The target was citrate lyase acyl carrier protein from Spirochaetota.

Target sequence (residues cited without a prefix): MEFIKSEAGSLESSDCLVSVEPSENFILEIVSTVDKQFHELIINDIKSTIEKFKNQHGISELPLKVKIEDRGALSFALKARVMTALSRSIKR

Starting antibody Fv (heavy chain H: and light chain L:, each numbered sequentially): VH: EVQLQQSGPELEKPGASVKISCMASGYTDTDYDMNWVKQSNGKSLEWIGNIDPYDGSTRYNQKFKDKATLTVDKSSSTAYMQLKSLTSEDSAVYYCARDGSRWIVYSAMDYWGQGTSVTVSS VL: DIVMTQSPATLSVTPGDRVSLSCRASQSIFFALHWYQQKSHESPRLLIKYNRPTGIPSRFSGSGSGSDFTLSINSVEPEDVGVYYCQNQDDGLYTFGSGTKLEIK

In silico complex, binder last:
């Protein structure tokens, strides 16, 4: 399975920008404007979405770098942006 | 230029307390957490805890919760670590190390102080 | 609780050698590891963040995911002598490996 650069979302308030690009190793980078006490919730949402994507495509290790620049996205929006960016990264 | 300047070496007796300082310069200190790391026997690295200089909130490694107390003085951009009830096992080099920006989720320690040697002997 | 195991404990090499330093996590981790270099009488220095170099010589590279990670040096130089530590914080704690000492024969 081949991958290409992709993104989803925006840097607007209450949104997040998810950028995906091919990488030799899986890399996850997260920047968020919310308080540190909420970072674990964001991490769990992102982890669960990435694992769902891996399971849907039968992939054990993603050859992708995923960068999330969060501006206070709600959980459902964060998950949707991550899944959309990952899905867009699949070369047709 | 980012700099973390630590206080000088300490020689103490068992049962005493010591307070180590770490003065930050060259950046906005309230935007970055300050970590403290113990290096034993010149090799073993252990995370003690960190402090958010913005509001003084702390996190501790459970092993060090009853040994170390982390504080900050925002007016002097100085972080402090107090070690109490010293024993020979507290003899080590102690580093302060800056975390990434408070907005970065799980960051690396990108700048380190020069280290403070603490020696506990009878 | 994640334990980081580094091997070998000591690696003796000749300048120009390609070397690999291993770091193994006791359970699968989600974030990439960080690598630090500590030269004699110096503080640790961040070498690789998220398996990417941070303003260091291009001969250093990080790889791996899950539970097995490698720091590679494709042509060792005498200045690379020191101890190399991996570090992970996937469980919210900063956990360091035991270190690998790199020395020149």
């Amino acid at each position: 399975m081949e991958f290409i650069k992709s993104e989803a979302g925006s840097l607007e308030s209450s949104d997040c920008l998810v950028s995906v690009e091919p990488s030799e190793n899986f890399i996850l980078e997260i920047v968020s404007t919310v308080d540190k006490q909420f970072h674990e919730l964001i991490i769990n949402d992102i982890k669960s979405t990435i694992e769902k994507f891996k399971n849907q495509h039968g992939i054990s290790e993603l050859p992708l770098k995923v960068k999330i620049e969060d501006r206070g996205a709600l959980s459902f929006a964060l998950k949707a942006r991550v899944m959309t960016a990952l899905s867009r990264s699949i070369k047709r | 230029e980012v700099q973390l300047q630590q206080s000088g070496p300490e020689l103490e007796k068992p049962g005493a307390s010591v307070k180590i300082s770490c003065m930050a310069s060259g950046y906005t200190d309230t935007d970055y957490d300050m970590n403290w790391v113990k290096q034993s026997n010149g090799k073993s690295l252990e995370w003690i805890g960190n402090i958010d200089p913005y509001d003084g909130s702390t996190r501790y490694n459970q092993k060090f919760k009853d040994k170390a107390t982390l504080t900050v003085d925002k007016s002097s951009s100085t972080a402090y670590m107090q070690l109490k009830s010293l024993t020979s096992e507290d003899s080590a080099v102690y580093y302060c190390a800056r975390d990434g920006s408070r907005w970065i989720v799980y960051s690396a320690m990108d700048y380190w102080g020069q280290g403070t040697s603490v020696t506990v002997s009878s | 609780d994640i334990v980081m195991t580094q091997s070998p404990a000591t690696l003796s090499v000749t300048p120009g050698d390609r070397v690999s330093l291993s770091c193994r996590a006791s359970q699968s981790i989600f974030f990439a590891l960080h690598w630090y270099q500590q030269k004699s009488h110096e503080s640790p220095r961040l070498l690789i963040k998220y398996n990417r170099p941070t303003g260091i010589p291009s001969r250093f590279s990080g790889s791996g995911s899950g539970s097995d990670f490698t720091l590679s040096i494709n042509s060792v130089e005498p200045e690379d002598v020191g101890v190399y530590y991996c570090q992970n914080q996937d469980d919210g704690l900063y956990t360091f490996g035991s270190g690998t000492k790199l020395e020149i024969k």

All structures and binding effects described here were computed, and however plausible, none was measured.

## Design 1: L:30

For F to V at position L:30, the predicted verdict was an impaired binder. This CDR-L1 phenylalanine had packed against target residues F26, L28, K47, I50 and E51. Valine kept only the last three, perhaps being too short to span the patch. L:D90 gained packing against K47, but L:Y50 lost E29 and L:G64 lost its backbone hydrogen bond to N25. The starting design remained the baseline, the best so far.

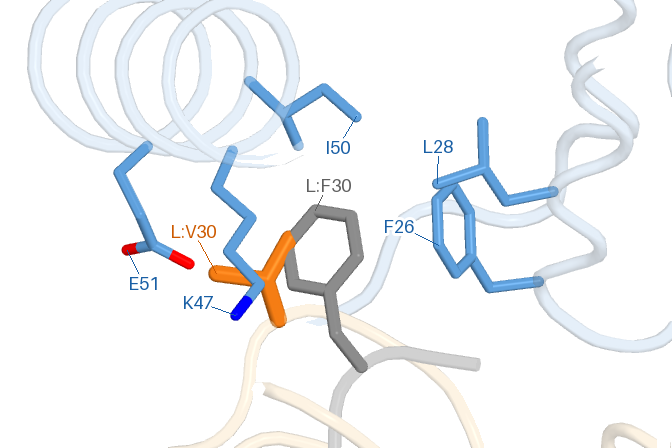
F to V at L:30 beside F26, L28, K47, I50 and E51, with the old side chain gray, the new one orange and target residues blue. Each close-up shows one of several predicted models, with close polar atoms joined by dashes; a bond that most other predictions lack is treated as absent in the text.

## Design 2: L:31

With F to D at position L:31, predicted engagement with the target faded sharply. The CDR-L1 ring had rested on L28, I30 and I43, and the variant could not be placed reliably. Burying a carboxylate among these hydrophobic residues was probably costly. The baseline stood.

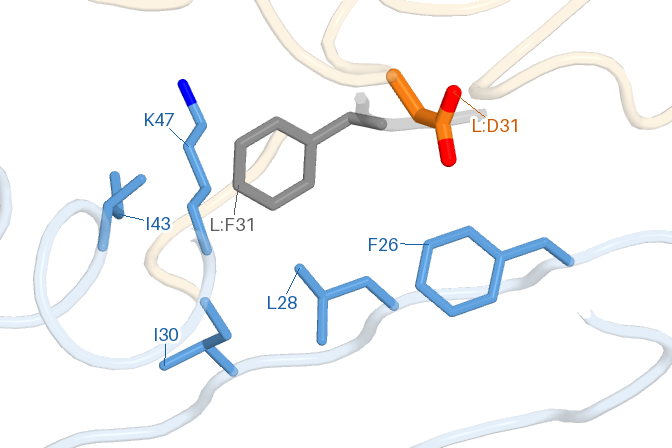
F to D at L:31 near L28, I30 and I43.

## Design 3: L:30, L:50 and L:52

With F to R at position L:30, Y to A at L:50 and R to A at L:52, the binder was predicted to grip worse. L:F30 had covered its five-residue patch and L:Y50, in CDR-L2, had packed on I27 and E29, while L:R52 had no consistent partner. No dependable pose emerged, so blame could not be apportioned, and all three were dropped.

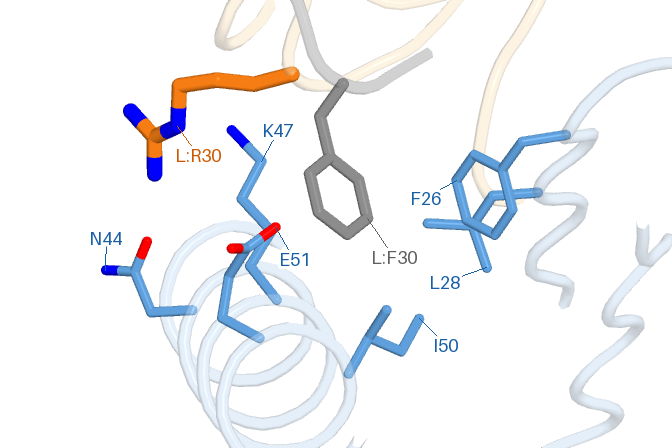
F to R at L:30 near F26, L28 and K47, with the variant laid onto the earlier pose.

## Design 4: H:105

V to K at position H:105 gave a severely impaired binder in the predictions. This CDR-H3 valine had made a backbone-to-backbone hydrogen bond with I30, on a target strand, and packed against I30, H39 and I43. The lysine variant found no convincing pose, plausibly because a long, charged side chain did not suit this largely nonpolar site. Valine stayed.

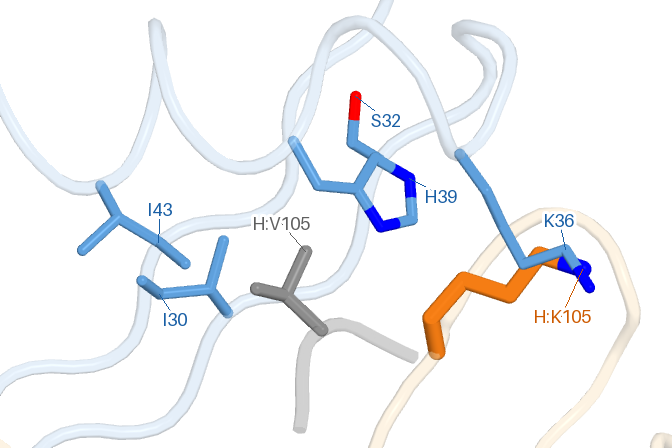
V to K at H:105 near I30, H39 and I43, with the variant laid onto the earlier pose.

## Design 5: L:89

With Q to Y at position L:89, predicted engagement intensified. The CDR-L3 glutamine had made no lasting contact, whereas tyrosine hydrogen-bonded to E40 on the target helix, probably thanks to its longer reach. That bond apparently outweighed some costs: H:R102 and L:D91 approached the like charges of K36 and E40 respectively, H:Y106 lost I43, and L:F30 lost E51. This design became the baseline.

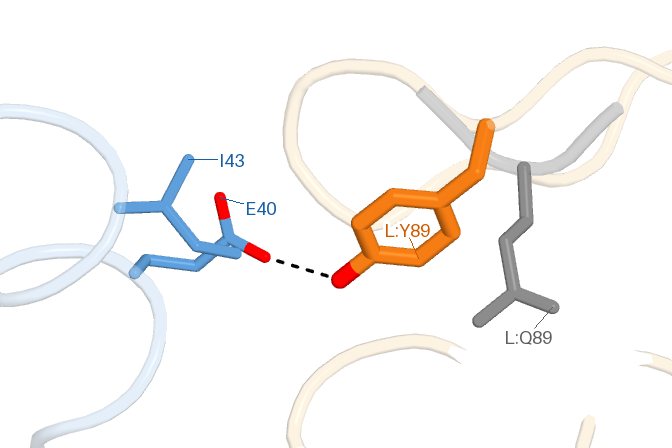
Q to Y at L:89 beside E40 and I43.

## Design 6: L:31

With F to S at position L:31, the modelled grip was far worse. Phenylalanine had packed on L28 and I43 in this baseline, and serine held no steady contact. H:Y106 picked up I30 and I43, while H:D52 lost its salt bridge to K36. Since serine is uncharged, lost hydrophobic bulk seemed enough to do harm here. The substitution was discarded.

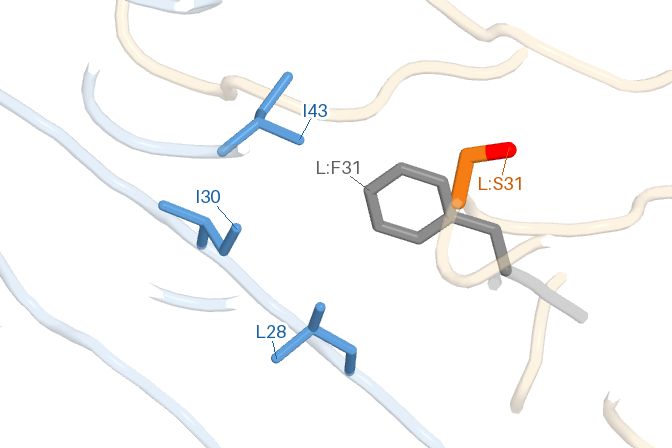
F to S at L:31 beside L28, I30 and I43.

## Design 7: H:105

For V to I at position H:105, the computed verdict was an equivalent binder. Isoleucine preserved the backbone bond to I30 and the packing on I30, H39 and I43. Its extra carbon brought contact with I42, but H:W103 stopped packing on T33, and the two effects may have cancelled. The baseline was unchanged.

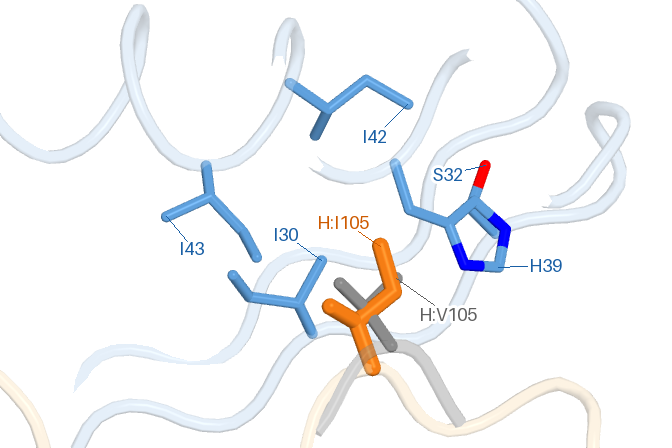
V to I at H:105 among I30, H39, I42 and I43.

## Design 8: H:103, H:104 and H:105

With W to H at position H:103, I to E at H:104 and V to I at H:105, predicted engagement intensified greatly. Histidine kept tryptophan's backbone bond to S32 and packing on T33, and added packing on S32. H:I104 had only grazed I30, whereas glutamate packed on V31, though close to the like charge of E29. H:I105 retained valine's contacts. Elsewhere, H:R102 moved clear of K36, while the salt bridge from H:D52 to K36 and a hydrogen bond from L:S65 to E61 were lost.

CDR-H3 may have settled more snugly along the target strand. Isoleucine alone had been neutral, so the gain needed at least one of the other substitutions, but neither was isolated. All three entered the baseline.

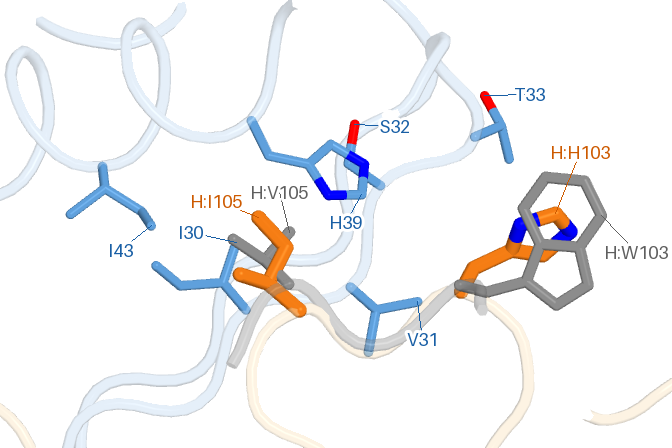
V to I at H:105 and W to H at H:103 beside I30, V31, S32, T33, H39 and I43.

## Design 9: H:102, L:31 and L:50

With R to K at position H:102, F to L at L:31 and Y to T at L:50, the binder was expected to grip far worse. Lysine packed on K36, where arginine had merely brushed V31. L:L31 kept L28 and gained F26 but gave up I30 and I43. L:T50 scarcely reached I27 and L28, where tyrosine had packed on I27 and E29. The pose shifted, breaking the hydrogen bonds from L:G64 to N25 and L:Y89 to E40. Losing two aromatic rings was a plausible but unproven cause, and none of the three was kept.

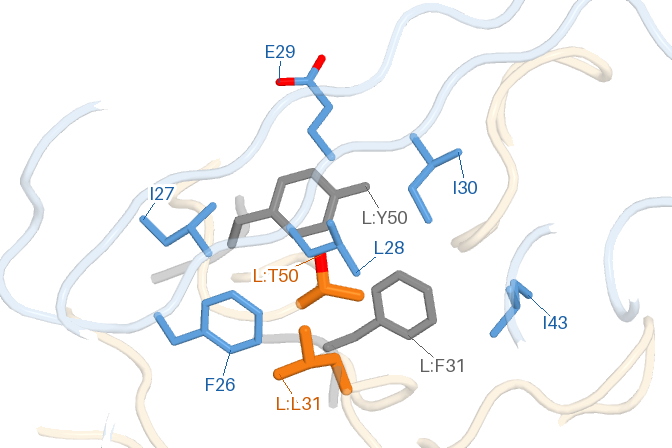
F to L at L:31 and Y to T at L:50 beside F26, I27, L28, E29, I30 and I43.

## Design 10: H:103, L:52 and L:91

H to Y at position H:103, R to Q at L:52 and D to N at L:91 together gave an equivalent binder in the predictions. Tyrosine reproduced histidine's contacts with S32 and T33, consistent with a backbone bond that tolerates different rings. L:Q52 packed on I27, which arginine had only skimmed, and L:N91 removed a like charge beside E40. These apparent improvements brought no net gain, so the baseline stood.

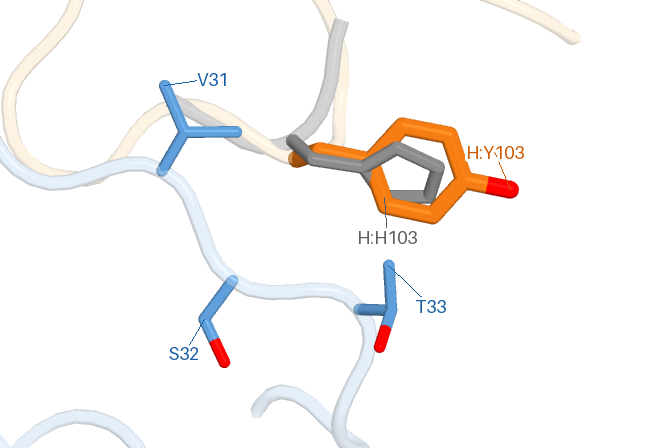
H to Y at H:103 beside V31, S32 and T33.

## Design 11: H:105, L:30 and L:32

With I to Y at position H:105, F to T at L:30 and A to L at L:32, predicted engagement faded sharply. H:I105 had sat against I30, H39 and I43, L:F30 by now packed only on K47, and L:A32 lay lightly against F26 and I27. The variant had no trustworthy pose. Crowding by tyrosine or leucine, or loss of the L:30 ring, could each have contributed. The set was rejected.

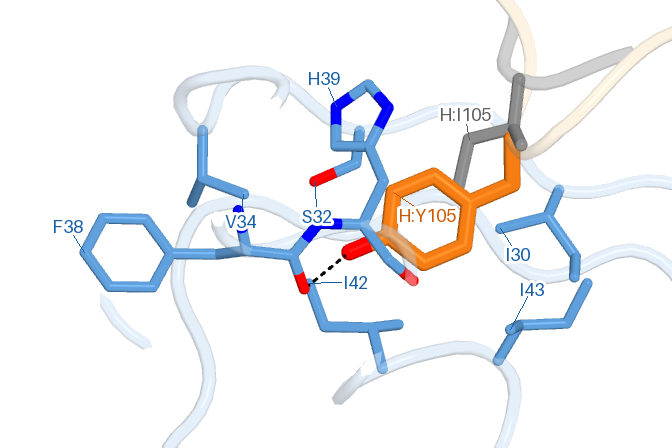
I to Y at H:105 near I30, H39, I42 and I43.

## Design 12: H:105

With I to L at position H:105, the computed grip was far worse. Leucine kept all of isoleucine's contacts and added V31, S32 and I42, but H:E104 lost V31 and L:G92 lost a backbone hydrogen bond to E40. Isoleucine branches at the beta carbon, which favors an extended backbone, so moving the branch outward may have unsettled the loop. Isoleucine stayed.

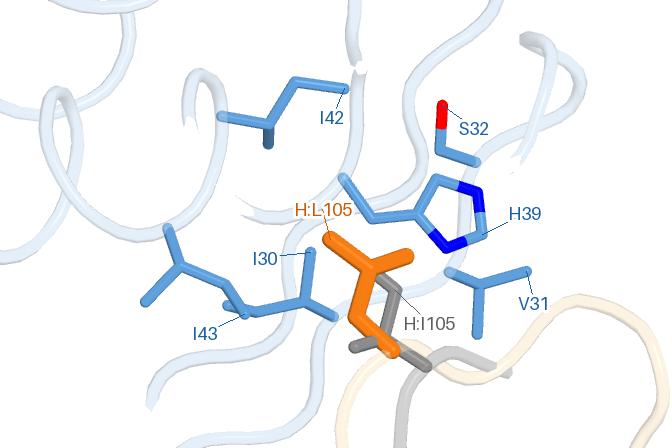
I to L at H:105 among I30, V31, S32, H39, I42 and I43.

## Design 13: L:30

For F to Q at position L:30, the predicted verdict was a severely impaired binder. Phenylalanine had packed on K47, and with glutamine the complex could not be modelled with confidence. A polar amide was probably a poor partner for the hydrocarbon stem of that lysine. The baseline was retained.

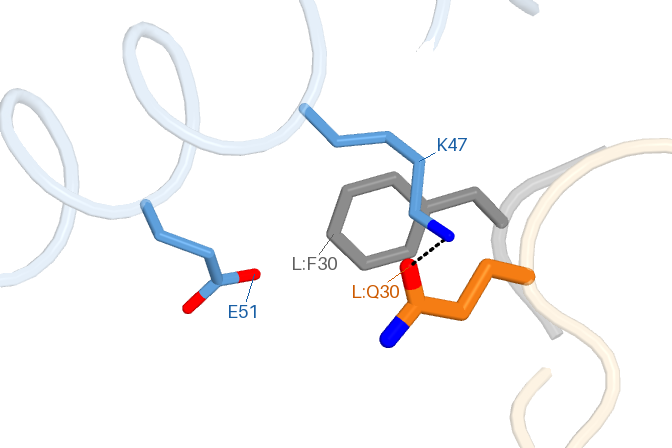
F to Q at L:30 near K47 and E51.

## Design 14: H:105

With I to V at position H:105, modelled engagement fell steeply. Valine made the same contacts as isoleucine, but H:E104 lost V31, and new hydrogen bonds from H:H103 to S32 and L:S65 to E61 did not compensate. The two residues had been interchangeable in design 7, so isoleucine's value apparently depended on the altered neighbors at H:103 and H:104. The reversal was not adopted.

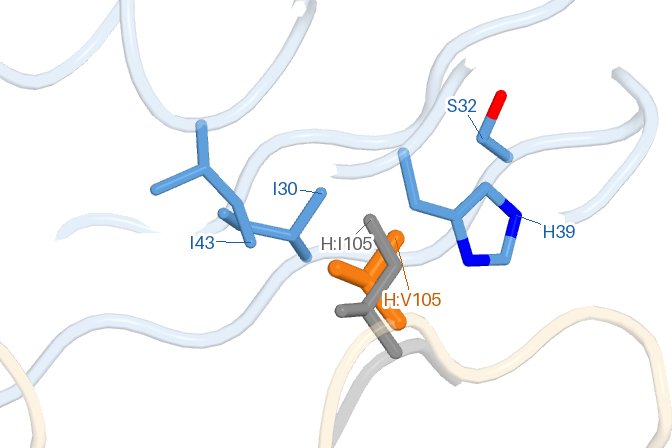
I to V at H:105 beside I30, S32, H39 and I43.

## Design 15: L:30

With F to H at position L:30, the binder was predicted to grip far worse. Histidine kept the packing on K47 and added a hydrogen bond to E51, while H:E104 again lost V31. The new bond may not have repaid the cost of stripping water from a polar ring. The baseline held.

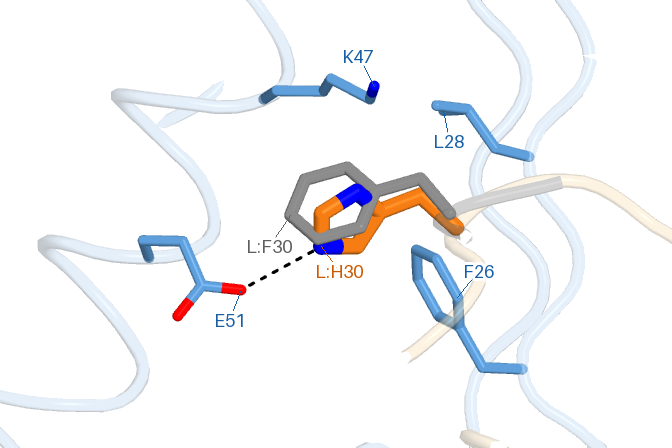
F to H at L:30 near F26, L28, K47 and E51.

## Design 16: L:30

F to W at position L:30 gave a much impaired binder in the predictions. Tryptophan extended the packing from K47 alone to F26, L28, I50 and E51 as well, but L:Y50 lost E29 and H:E104 lost V31. The larger ring may have won its contacts by nudging other loops out of place. It was not kept.

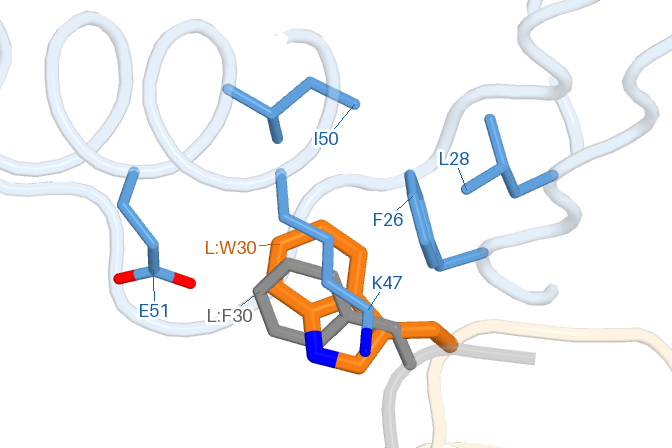
F to W at L:30 against F26, L28, K47, I50 and E51.

## Design 17: L:30

With F to L at position L:30, predicted engagement intensified. Leucine kept K47 and added L28, and H:D52 recovered its salt bridge to K36. Being nonpolar, longer than valine and less bulky than the aromatic rings, leucine probably fitted without disturbing the other loops. This design became the baseline.

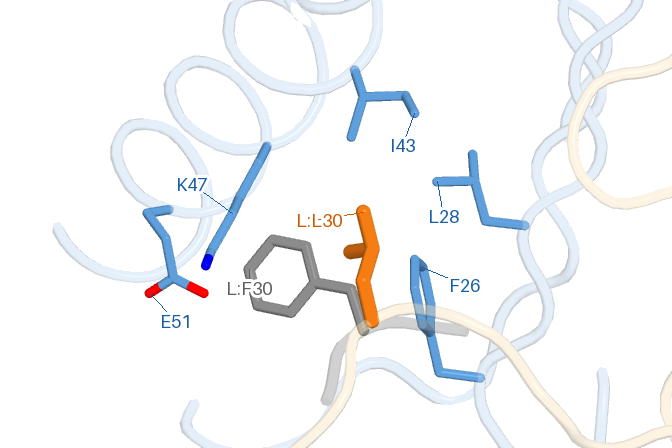
F to L at L:30 near F26, L28, I43 and K47.

## Design 18: H:105

With I to F at position H:105, the expected grip was far worse. The ring kept the packing on I30, H39 and I43 and added S32 and I42, but the backbone bond to I30 disappeared. H:E104 also lost V31, and L:Y50 lost E29. The extra bulk seemed to pry CDR-H3 from the strand, and the baseline stood.

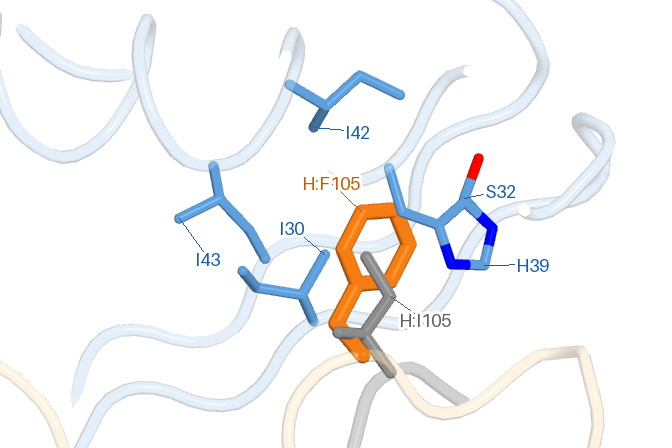
I to F at H:105 among I30, S32, H39, I42 and I43.

## What the predictions favored

Design 17 was the best overall, with a confidently modelled interface and far better predicted binding than the start. It carried H:H103, H:E104, H:I105, L:L30 and L:Y89.

Final sequence: VH: EVQLQQSGPELEKPGASVKISCMASGYTDTDYDMNWVKQSNGKSLEWIGNIDPYDGSTRYNQKFKDKATLTVDKSSSTAYMQLKSLTSEDSAVYYCARDGSRHEIYSAMDYWGQGTSVTVSS VL: DIVMTQSPATLSVTPGDRVSLSCRASQSILFALHWYQQKSHESPRLLIKYNRPTGIPSRFSGSGSGSDFTLSINSVEPEDVGVYYCQNYDDGLYTFGSGTKLEIK

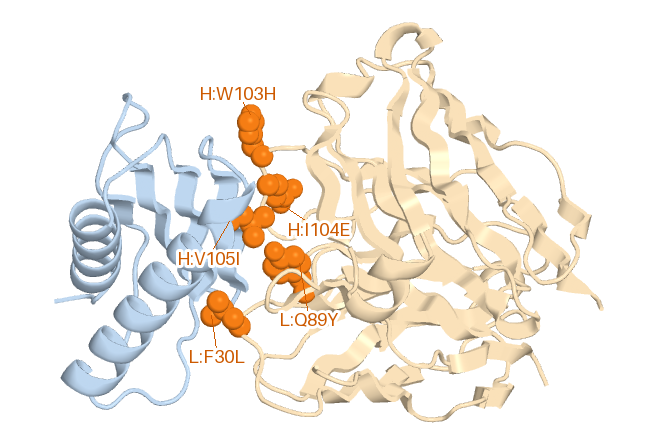
The final complex, with the target pale blue, the binder pale orange and the side chains that differ from the start as orange spheres.

The predictions favored a CDR-H3 lying along the target strand, with backbone bonds from H:103 to S32 and from H:105 to I30. H:105 needed a beta-branched hydrophobic residue against I30, H39 and I43, specifically isoleucine once its neighbors had changed. H:103 appeared to accept histidine or tyrosine. Packing of H:E104 on V31 vanished in several weaker designs, suggesting that it marked a well-seated loop.

On the light chain, the predictions favored phenylalanine at L:31 over L28, I30 and I43, leucine at L:30 against L28 and K47, and tyrosine at L:89 hydrogen-bonding to E40. L:Y50 on I27 and E29 and the salt bridges from H:D33 and H:D52 to K36 completed the main contacts, though none was tested alone.

The predictions disfavored small or polar residues at L:30 and L:31, tryptophan at L:30, and lysine, leucine or aromatic rings at H:105. Extra contacts at one position were a poor guide when they came at the expense of the fit elsewhere.